# Reading a binding site: a nanobody against a VRR-NUC domain protein

What can a nanobody do with a tyrosine that follows two glycines on an exposed loop? It is an aromatic ring that can also form hydrogen bonds, so it can be gripped in more than one way. It belongs to our target, a VRR-NUC domain-containing protein from Burkholderiales, of which the sequence below may be one domain. Everything that follows, structures and binding verdicts alike, comes from computer modelling of the interface, and none of it has been measured.

Target sequence: MRDVEHAMQAAFVRWTSVCRIPEIELSHAVPNGGQRSKATAGRLKAEGVKPGVPDWQWPVARGGYIGLAIEFKSPGEGPTKEQRDRINALQMAGWLAVLCWDWEAASRVVKGYAGMIKLEFS

Starting nanobody, our first baseline: QVQLVESGGGLVQAGGSLRLSCAASGRTLNIGAIGWFRQAQGKEREFVATINRITGEIYYTNSVKGRFTISRDDATNTVYLQMNSLKPEDTAIYYCAAEPPTEMGVSTSEEDYDYWGQGTQVTVSS

A model of the two together, with the target as the first chain:
């Protein structure tokens, strides 16, 4: 259900605006298409929009990972093949890439990730 | 990919304690959770306890709550199961298992665990 996933992601994003976790402002949502005309879909594809990219990303390094990616799913839904393939590829590239079926679970992932050891870049 | 090695099993009298260790190696960033399962002779393997490596969330099966404690040492990629007040019913082969981080939550189903150790025997005498 798109409305359920939208509400879930919106609640999560509201939480990120008040959670006071350092560097959370470097996170962003990824607009993954949705219902579009063929003309709009063609323009987005030409601009590099790809299927299966996780809905939300936080490109800061922690605990040996280079970033955190979260895909939101409606209760009872699993990932599409494109989503599963993208998540696996991100994990092979060094991301923590995960599925969450509610925004509270996503918040616990962010808290856990944020508490991992920061990498020194020098 | 991920290798798991259990240790710490043995023979103990009822009321005694044992500490099991599960050492993880290989691609340990591919671990989302590490759990303990056990299989008594003639029975199906059953869930005991699990800890999520990302969130720190812990779950126990009801029969071990208050007696068993799961913990983790991130520096050594080792998970421990402290088993106190042991009963003869706790006699089993204990396995550690790991699931990838793709699904967040706490799974008690062995089907969600991709990597398994060889098992360590725990025998509790009367």
């Amino acid at each position: 259900m798109r409305d359920v996933e939208h509400a879930m992601q919106a609640a999560f994003v509201r939480w990120t605006s008040v959670c006071r976790i350092p560097e959370i402002e470097l996170s962003h949502a990824v607009p993954n298409g949705g219902q579009r005309s063929k003309a709009t879909a063609g323009r987005l594809k030409a601009e590099g929009v790809k299927p299966g990219v996780p809905d939300w990303q936080w490109p800061v390094a922690r605990g040996g990972y280079i970033g955190l990616a979260i895909e939101f799913k409606s209760p009872g839904e699993g990932p599409t093949k494109e989503q599963r393939d993208r998540i696996n590829a991100l994990q092979m590239a060094g991301w923590l890439a995960v599925l969450c079926w509610d925004w509270e679970a996503a918040s616990r992932v962010v808290k856990g990730y944020a508490g991992m050891i920061k990498l020194e870049f020098s | 990919q991920v290798q798991l090695v259990e240790s710490g099993g043995g023979l103990v009298q009822a009321g005694g304690s044992l500490r099991l260790s599960c050492a993880a190696s290989g691609r340990t960033l591919n671990i989302g959770a590490i759990g303990w399962f056990r299989q008594a002779q003639g029975k199906e393997r059953e869930f005991v306890a699990t800890i999520n490596r990302i969130t720190g969330e812990i779950y126990y099966t009801n029969s071990v709550k208050g007696r068993f404690t799961i913990s983790r040492d991130d520096a050594t990629n080792t998970v421990y199961l402290q088993m106190n007040s042991l009963k003869p019913e706790d006699t089993a082969i204990y396995y550690c298992a790991a699931e990838p981080p793709t699904e967040m939550g706490v799974s008690t189903s062995e089907e969600d665990y991709d990597y398994w150790g060889q098992g360590t025997q725990v025998t509790v005498s009367s």

Residues are numbered sequentially along each chain as shown. The tyrosine is the target's Tyr65. In the starting model, two nanobody residues meet it: Leu29 in CDR1 and Arg53 in CDR2. Next door, the nanobody's Ile54, Thr55 and Glu57 reach the target's Leu96, Met116, Arg108 and Val109. CDR3 lies along the target strand around Leu99, with Met104 between Val98, Cys100 and Val109. We change the nanobody a step at a time, always working from the baseline, the best design so far. What would you expect each substitution to do?

## Step 1: Arg53

True or false: relative to the baseline, tryptophan in place of Arg53 would favor binding to the target? False; it is predicted to disfavor binding, and the baseline stays. Arg53, in CDR2, hydrogen-bonds to the target's Tyr65. The model cannot place Trp53 with confidence, so its new contacts are unknown. A likely cost is that polar link, which a bulky, mostly nonpolar side chain is poorly suited to replace.

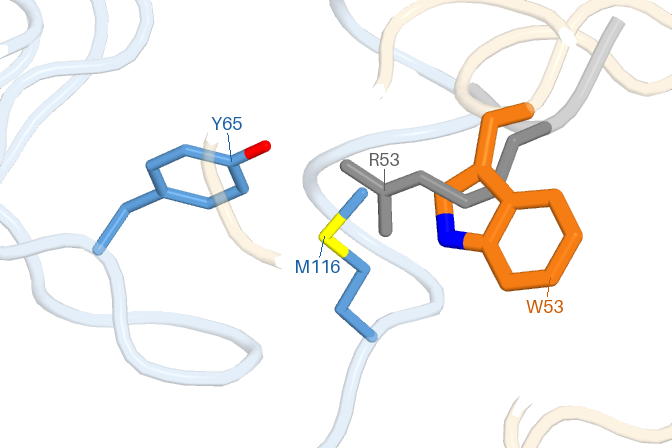
Tryptophan in place of the nanobody's Arg53, with the old side chain in gray, the new one in orange, and the target's Tyr65 and Met116 in blue. Dashes in these pictures mark polar contacts in a single prediction; only those that persist from model to model count as bonds in the text.

## Step 2: Leu29

What's the verdict on isoleucine in place of Leu29? Unfavourable, with much weaker binding predicted; the baseline is kept. Leu29, in CDR1, packs against the target's Gly64 and Tyr65, and its backbone hydrogen-bonds to Tyr65. No reliable placement emerges for Ile29. Isoleucine is as large and as greasy as leucine but branches differently, so shape may be what matters here.

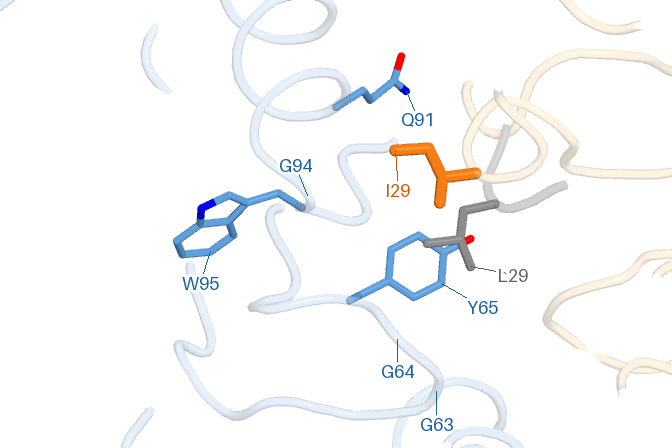
Isoleucine in place of the nanobody's Leu29, near the target's Gly63, Gly64, Tyr65 and Gln91.

## Step 3: Ile54 and Pro101

I'm sorry to bother you, but could you say whether tryptophan in place of Ile54, together with alanine in place of Pro101, is a favourable change for binding the target? No, strongly unfavourable by prediction, and neither substitution is carried forward. Ile54 in CDR2 packs on the target's Leu96 and Met116, and Pro101 in CDR3 also packs on Leu96. Neither new side chain is placed dependably. One is much bulkier than before and the other smaller, so either could upset the fit around Leu96; the pair cannot tell us which does.

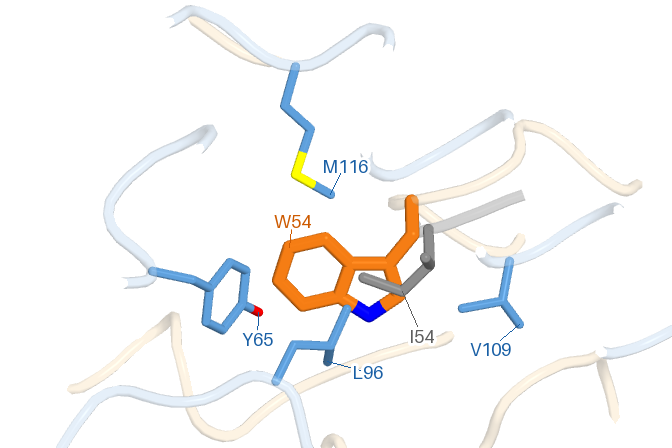
Tryptophan in place of the nanobody's Ile54, laid onto the earlier design's pose, near the target's Leu96, Val109 and Met116.

## Step 4: Leu29 again

Tell me whether the variant with proline in place of Leu29 gains or loses affinity for the target. It loses affinity, and by a large margin in the model's view, so leucine remains in the baseline. At stake again are the packing on the target's Gly64 and Tyr65 and the backbone hydrogen bond to Tyr65. Pro29 has no confident position. Proline is smaller and more rigid than leucine, which probably makes it a poor substitute in this spot.

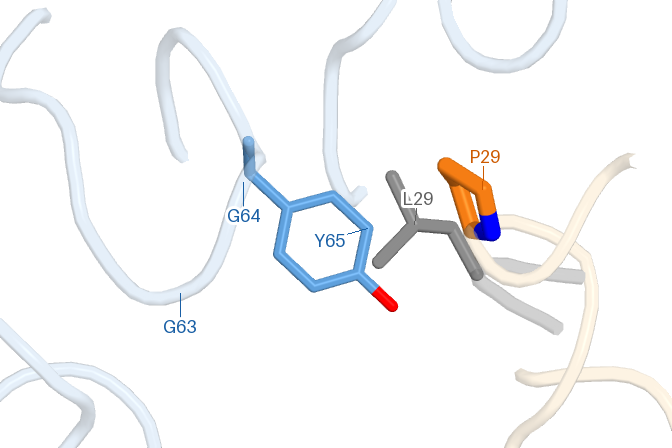
Proline in place of the nanobody's Leu29, near the target's Gly63, Gly64 and Tyr65.

## Step 5: Leu29, larger

What's the binding verdict on phenylalanine in place of Leu29? Unfavorable: much weaker binding is predicted, and the baseline holds. You might have hoped for ring against ring, since the target's Tyr65 is right there. But the model does not settle on a position for Phe29. The aromatic side chain is larger than leucine, and may simply be too big for the space.

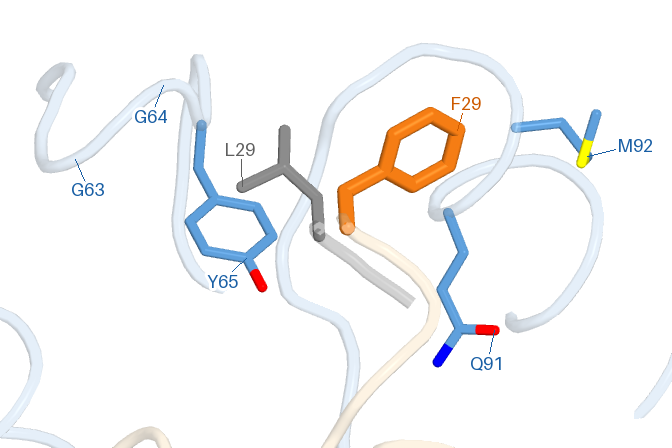
Phenylalanine in place of the nanobody's Leu29, near the target's Gly64, Tyr65, Gln91 and Met92.

## Step 6: Glu99

True or false: lysine in place of Glu99 would favor binding, relative to the baseline? True, by prediction, and Lys99 joins the baseline. Now the awkward part: why? Glu99 sits at the start of CDR3 without a steady target contact, and Lys99 has none either. The substitution reverses a charge, yet the only contact change seen is a loss, the backbone hydrogen bond between the nanobody's Met104 and the target's Leu99. The contacts do not explain the gain.

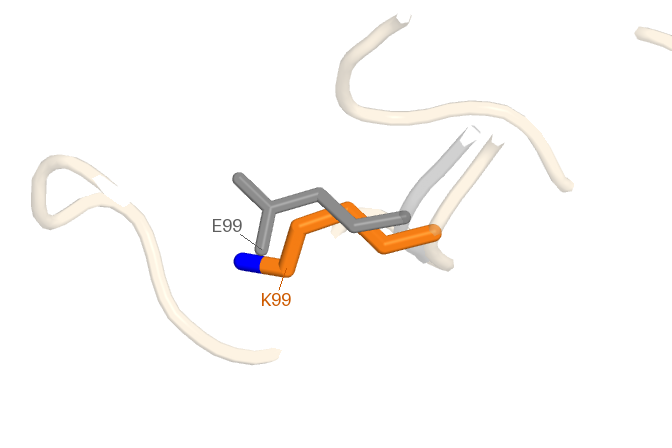
Lysine in place of the nanobody's Glu99, with no target residue close enough to be drawn.

## Step 7: Ile34 and Ser107

What's the verdict on threonine in place of Ile34 combined with alanine in place of Ser107? Favourable: binding is predicted to improve, and both substitutions enter the baseline. Ile34 belongs to CDR1 and Ser107 to CDR3, and neither position has a steady target contact before or after. The backbone bond from Met104 to the target's Leu99 does return, which may help. The two changes arrived together, so neither can claim the credit.

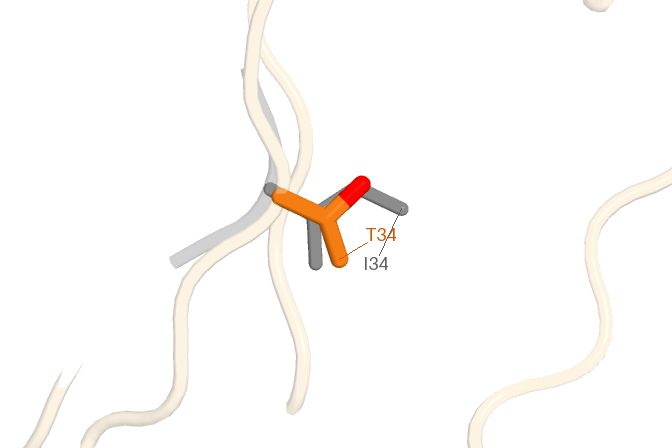
Threonine in place of the nanobody's Ile34, with no target residue close enough to be drawn.

## Step 8: Arg53 again

Could you say, if it isn't a bother, whether threonine in place of Arg53 is a favourable change for binding the target? No, unfavourable in the model's estimate, so arginine stays in the baseline. Arg53 hydrogen-bonds to the target's Tyr65; Thr53 does not, and only grazes the target's Met116. Threonine is polar too, but much shorter, so it probably lacks the reach.

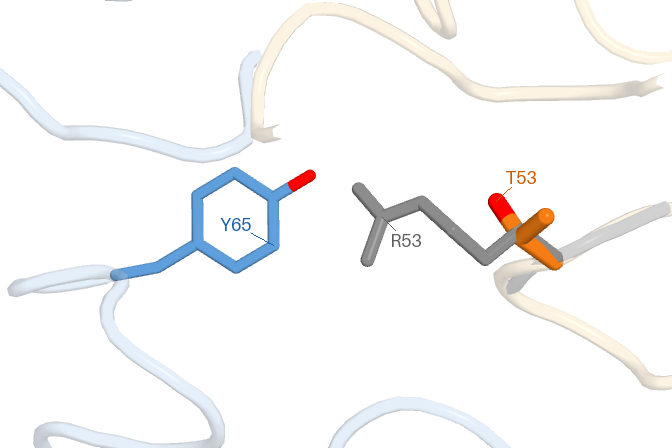
Threonine in place of the nanobody's Arg53, near the target's Tyr65.

## Step 9: Arg53 and Pro101

Tell me whether leucine in place of Arg53, paired with glutamate in place of Pro101, gains or loses affinity for the target. It is predicted to lose a great deal of affinity, and the baseline is unchanged. The old residues offered a hydrogen bond to the target's Tyr65 and packing on its Leu96. The new ones are not positioned reliably. Leucine cannot make a side-chain hydrogen bond, and glutamate brings charge to a greasy neighbor, so both may hurt, in shares we cannot separate.

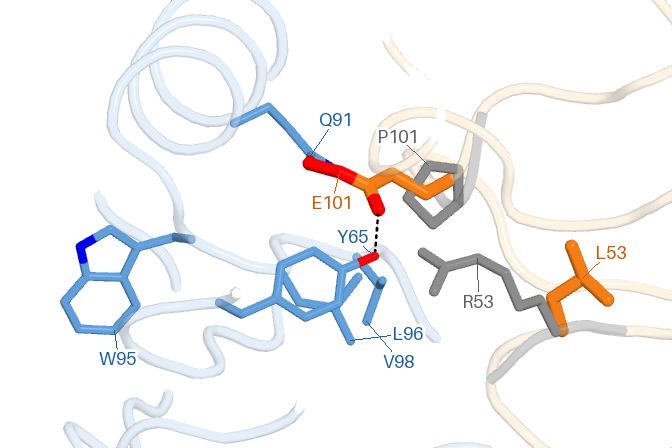
Leucine in place of the nanobody's Arg53 and glutamate in place of its Pro101, near the target's Tyr65, Gln91, Leu96 and Val98.

## Step 10: Glu57

What's the binding verdict on aspartate in place of Glu57? Indifferent: no real change is predicted, and the baseline keeps glutamate. Glu57, in CDR2, forms a salt bridge with the target's Arg108, and Asp57 forms one too. Aspartate is shorter but carries the same negative charge, which is probably what counts. Elsewhere, the nanobody's Thr102 loses its packing on the target's Leu99, with no evident penalty.

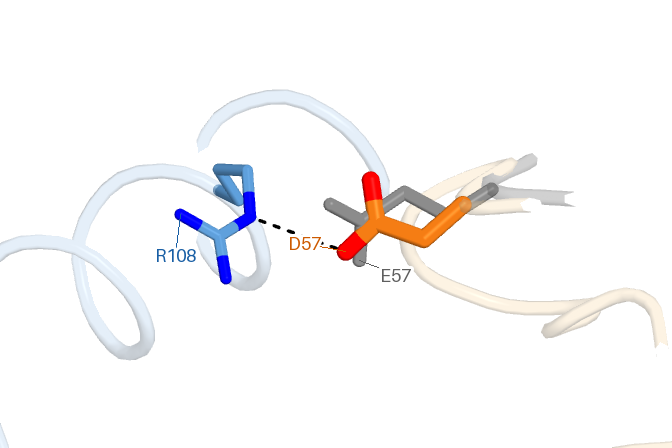
Aspartate in place of the nanobody's Glu57, near the target's Arg108.

## Step 11: Ile31 and Glu103

True or false: leucine in place of Ile31, along with glutamine in place of Glu103, would favor binding over the baseline? False; the pair is predicted to disfavor it strongly, and neither is kept. In CDR1, residue 31 touches the target's Tyr65 only lightly either way. In CDR3, Glu103 packs on the target's Trp101, and Gln103 does so while adding Leu99. Meanwhile Thr102 loses its hydrogen bond to the target's Gln91. That loss may contribute, but it hardly accounts for so large a drop, and the blame cannot be divided.

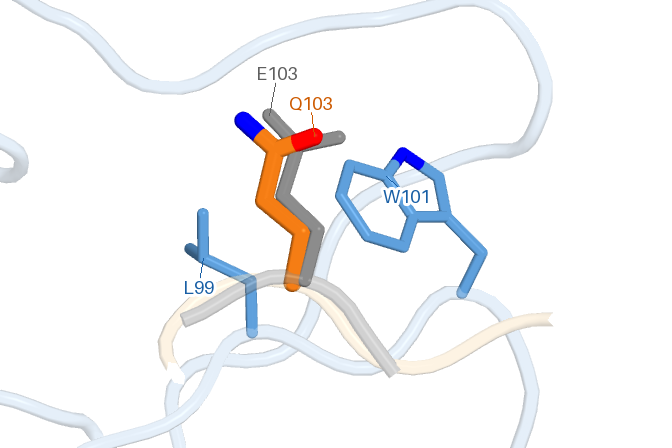
Glutamine in place of the nanobody's Glu103, near the target's Leu99 and Trp101.

## Step 12: Thr55

What's the verdict on tryptophan in place of Thr55? Unfavourable, with weaker binding predicted; threonine stays in the baseline. This is a puzzle worth pausing over, because Trp55 still packs on the target's Arg108 and Val109, and neighboring nanobody residues even pick up contacts. But Glu57 loses its salt bridge with Arg108, and Thr102 its hydrogen bond to Gln91. The likely lesson is that added bulk does not repay lost polar links.

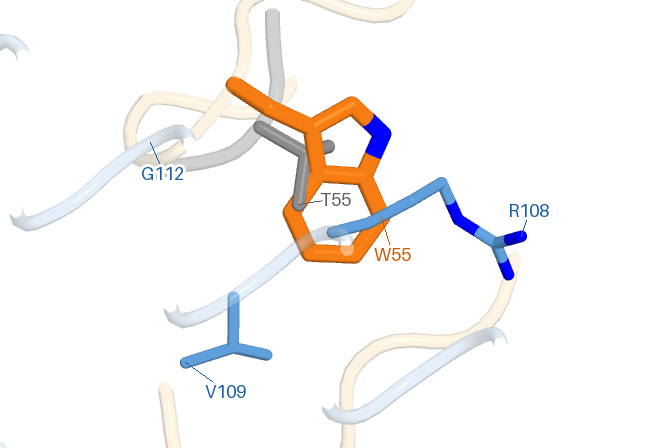
Tryptophan in place of the nanobody's Thr55, near the target's Arg108, Val109 and Gly112.

## Step 13: Pro101

Sorry to trouble you once more, but is alanine in place of Pro101 a favourable change for binding the target? No, the prediction is unfavourable, and the baseline retains proline. Pro101 packs on the target's Leu96, whereas Ala101 makes only faint contact with Leu96 and its neighbors. Alanine is smaller, so it probably fills the spot less well. Thr102 also shifts, giving up its hydrogen bond to the target's Gln91 for packing on Gln91 and Ile87.

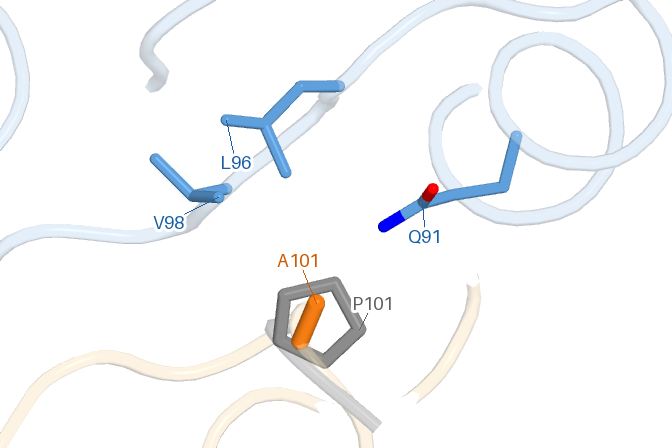
Alanine in place of the nanobody's Pro101, near the target's Gln91, Leu96 and Val98.

## Step 14: Arg27 and Leu29

Tell me whether the variant with leucine in place of Arg27 and valine in place of Leu29 gains or loses affinity for the target. It loses affinity, heavily so by prediction, and the baseline stands. Arg27, in CDR1, packs on the target's Met92; Leu27 has no steady contact. Val29 keeps the backbone hydrogen bond and the packing on the target's Tyr65, but no longer packs on Gly64. Valine is smaller than leucine, which could explain that gap, though this pair alone cannot say which change costs more.

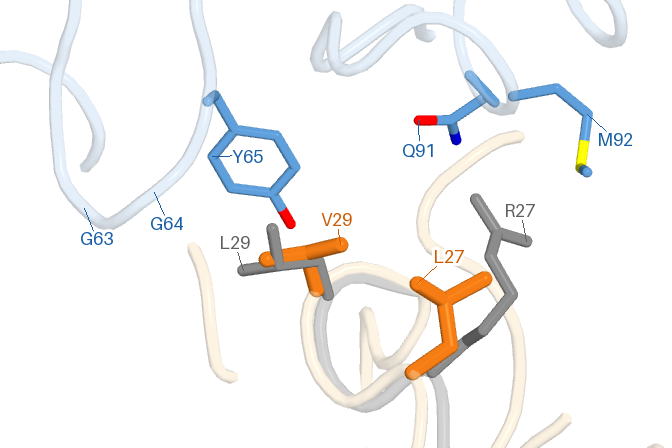
Leucine in place of the nanobody's Arg27 and valine in place of its Leu29, near the target's Gly64, Tyr65 and Met92.

## Step 15: Thr55 and Thr102

What's the binding verdict on tryptophan in place of Thr55 plus tyrosine in place of Thr102? Unfavorable: much weaker binding is expected, and both threonines remain in the baseline. Trp55 again packs on the target's Arg108 and Val109 while the Glu57 salt bridge disappears. In CDR3, Tyr102 packs on the target's Ile87 but loses the hydrogen bond to Gln91, and Met104 drops its backbone bond to Leu99. The larger side chains may be disturbing their surroundings, in unknown proportions.

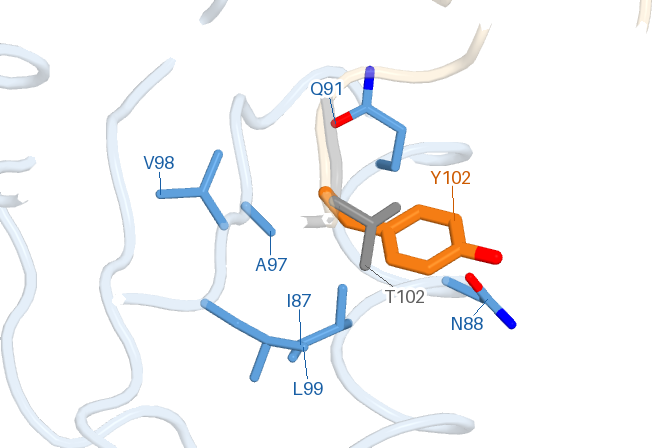
Tyrosine in place of the nanobody's Thr102, near the target's Ile87, Gln91 and Leu99.

## Step 16: Gly105

True or false: arginine in place of Gly105 would favor binding relative to the baseline? True, the model predicts, and Arg105 is carried forward. Gly105, in CDR3, has no steady contact with the target; Arg105 packs on the target's Trp101, beside the nanobody's Glu103. Glycine has no side chain to offer, so the long arginine probably helps by covering that ring. Thr102 loses its packing on the target's Leu99, evidently a tolerable price.

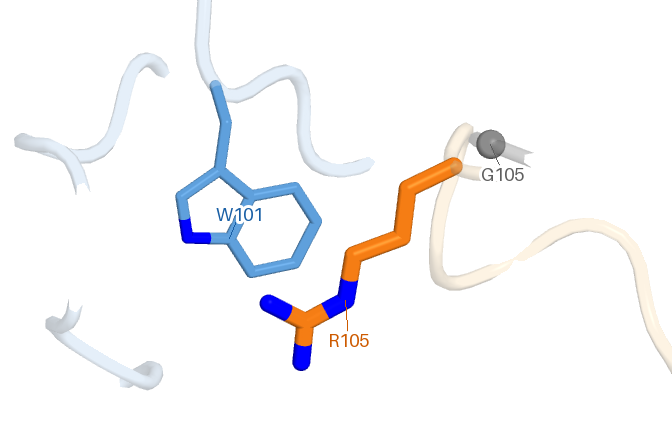
Arginine in place of the nanobody's Gly105, near the target's Trp101.

## Step 17: Ile54

What's the verdict on leucine in place of Ile54? Unfavourable, with far weaker binding predicted, so the baseline keeps isoleucine. In the current baseline, Ile54 packs on the target's Leu96, Val109 and Met116. Leu54 holds on to Leu96 alone. The two side chains are equal in size and greasiness, so the difference probably lies in shape.

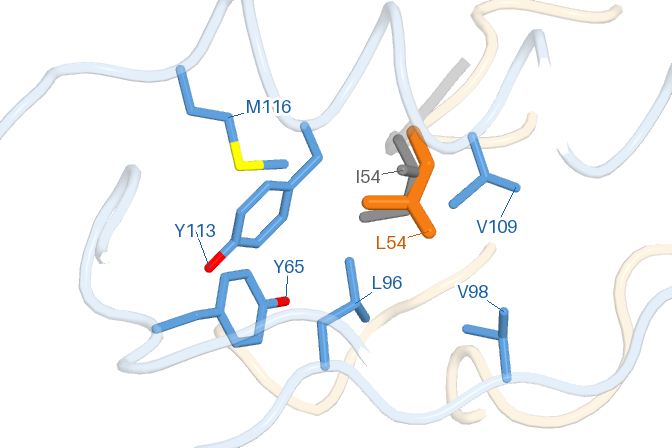
Leucine in place of the nanobody's Ile54, near the target's Leu96, Val109 and Met116.

## Step 18: Arg27

One more imposition: could you say whether isoleucine in place of Arg27 is a favourable change for binding the target? Neutral, neither favourable nor harmful by prediction, and the baseline keeps arginine. Arg27 packs on the target's Met92, and Ile27 makes no steady contact. That packing therefore seems to contribute little.

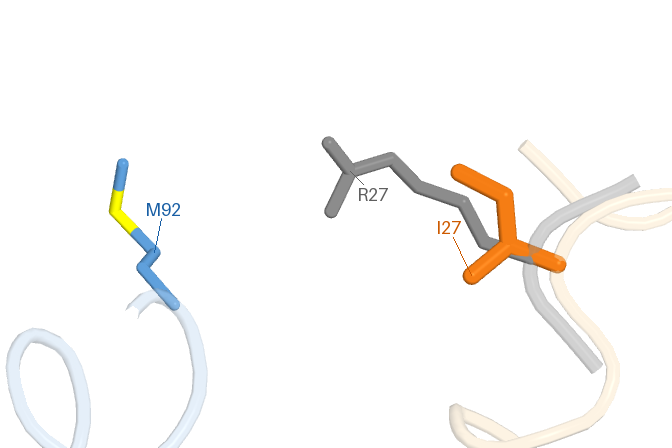
Isoleucine in place of the nanobody's Arg27, near the target's Met92.

## What this target wants from a binder

The best design overall is the baseline after step 16, carrying Lys99, Thr34, Ala107 and Arg105. It is predicted to bind far better than the starting nanobody.

Final sequence: QVQLVESGGGLVQAGGSLRLSCAASGRTLNIGATGWFRQAQGKEREFVATINRITGEIYYTNSVKGRFTISRDDATNTVYLQMNSLKPEDTAIYYCAAKPPTEMRVATSEEDYDYWGQGTQVTVSS

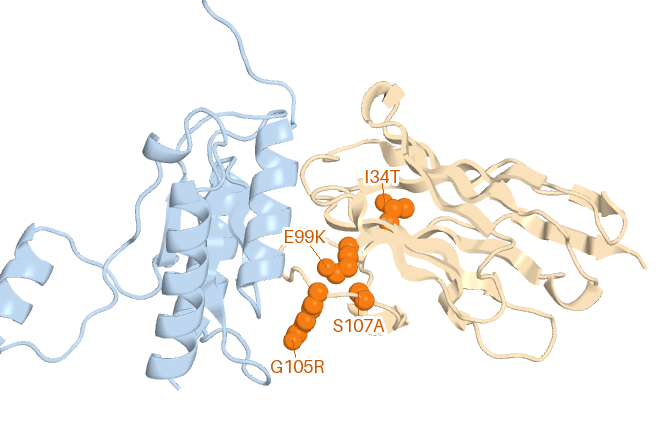
The whole final complex, with the target in pale blue, the nanobody in pale orange, and the side chains that differ from the start as orange spheres.

So what do the predictions favor? At the target's Tyr65, they favor leucine at nanobody position 29: isoleucine, proline and phenylalanine each fared far worse alone, and valine did so in a pair. They also favor a long, polar arginine at 53, with its hydrogen bond to Tyr65.

Around the target's Leu96, Val109 and Met116, they favor isoleucine at 54, where even leucine falls well short. Proline suits 101 better than alanine does; glutamate there was tried only in a losing pair. Beside the target's Arg108, an acidic residue at 57 looks right, and glutamate and aspartate serve about equally. A small threonine at 55 seems to leave that salt bridge undisturbed, where tryptophan does not.

Along the strand, Thr102 and Met104 contact the target around Leu99. Met104 was never varied, and tyrosine at 102 was tested only alongside another change, so advice there is tentative. The same caution covers glutamine at 103. At the target's Trp101, a long arginine at 105 is favored over glycine.

What should you avoid? Bulky aromatic side chains at 29, 53 and 55, and the assumption that similar greasy residues are interchangeable. Keep some humility too: lysine at 99 and the pair at 34 and 107 are predicted to help without touching the target steadily, and the contacts do not tell us why.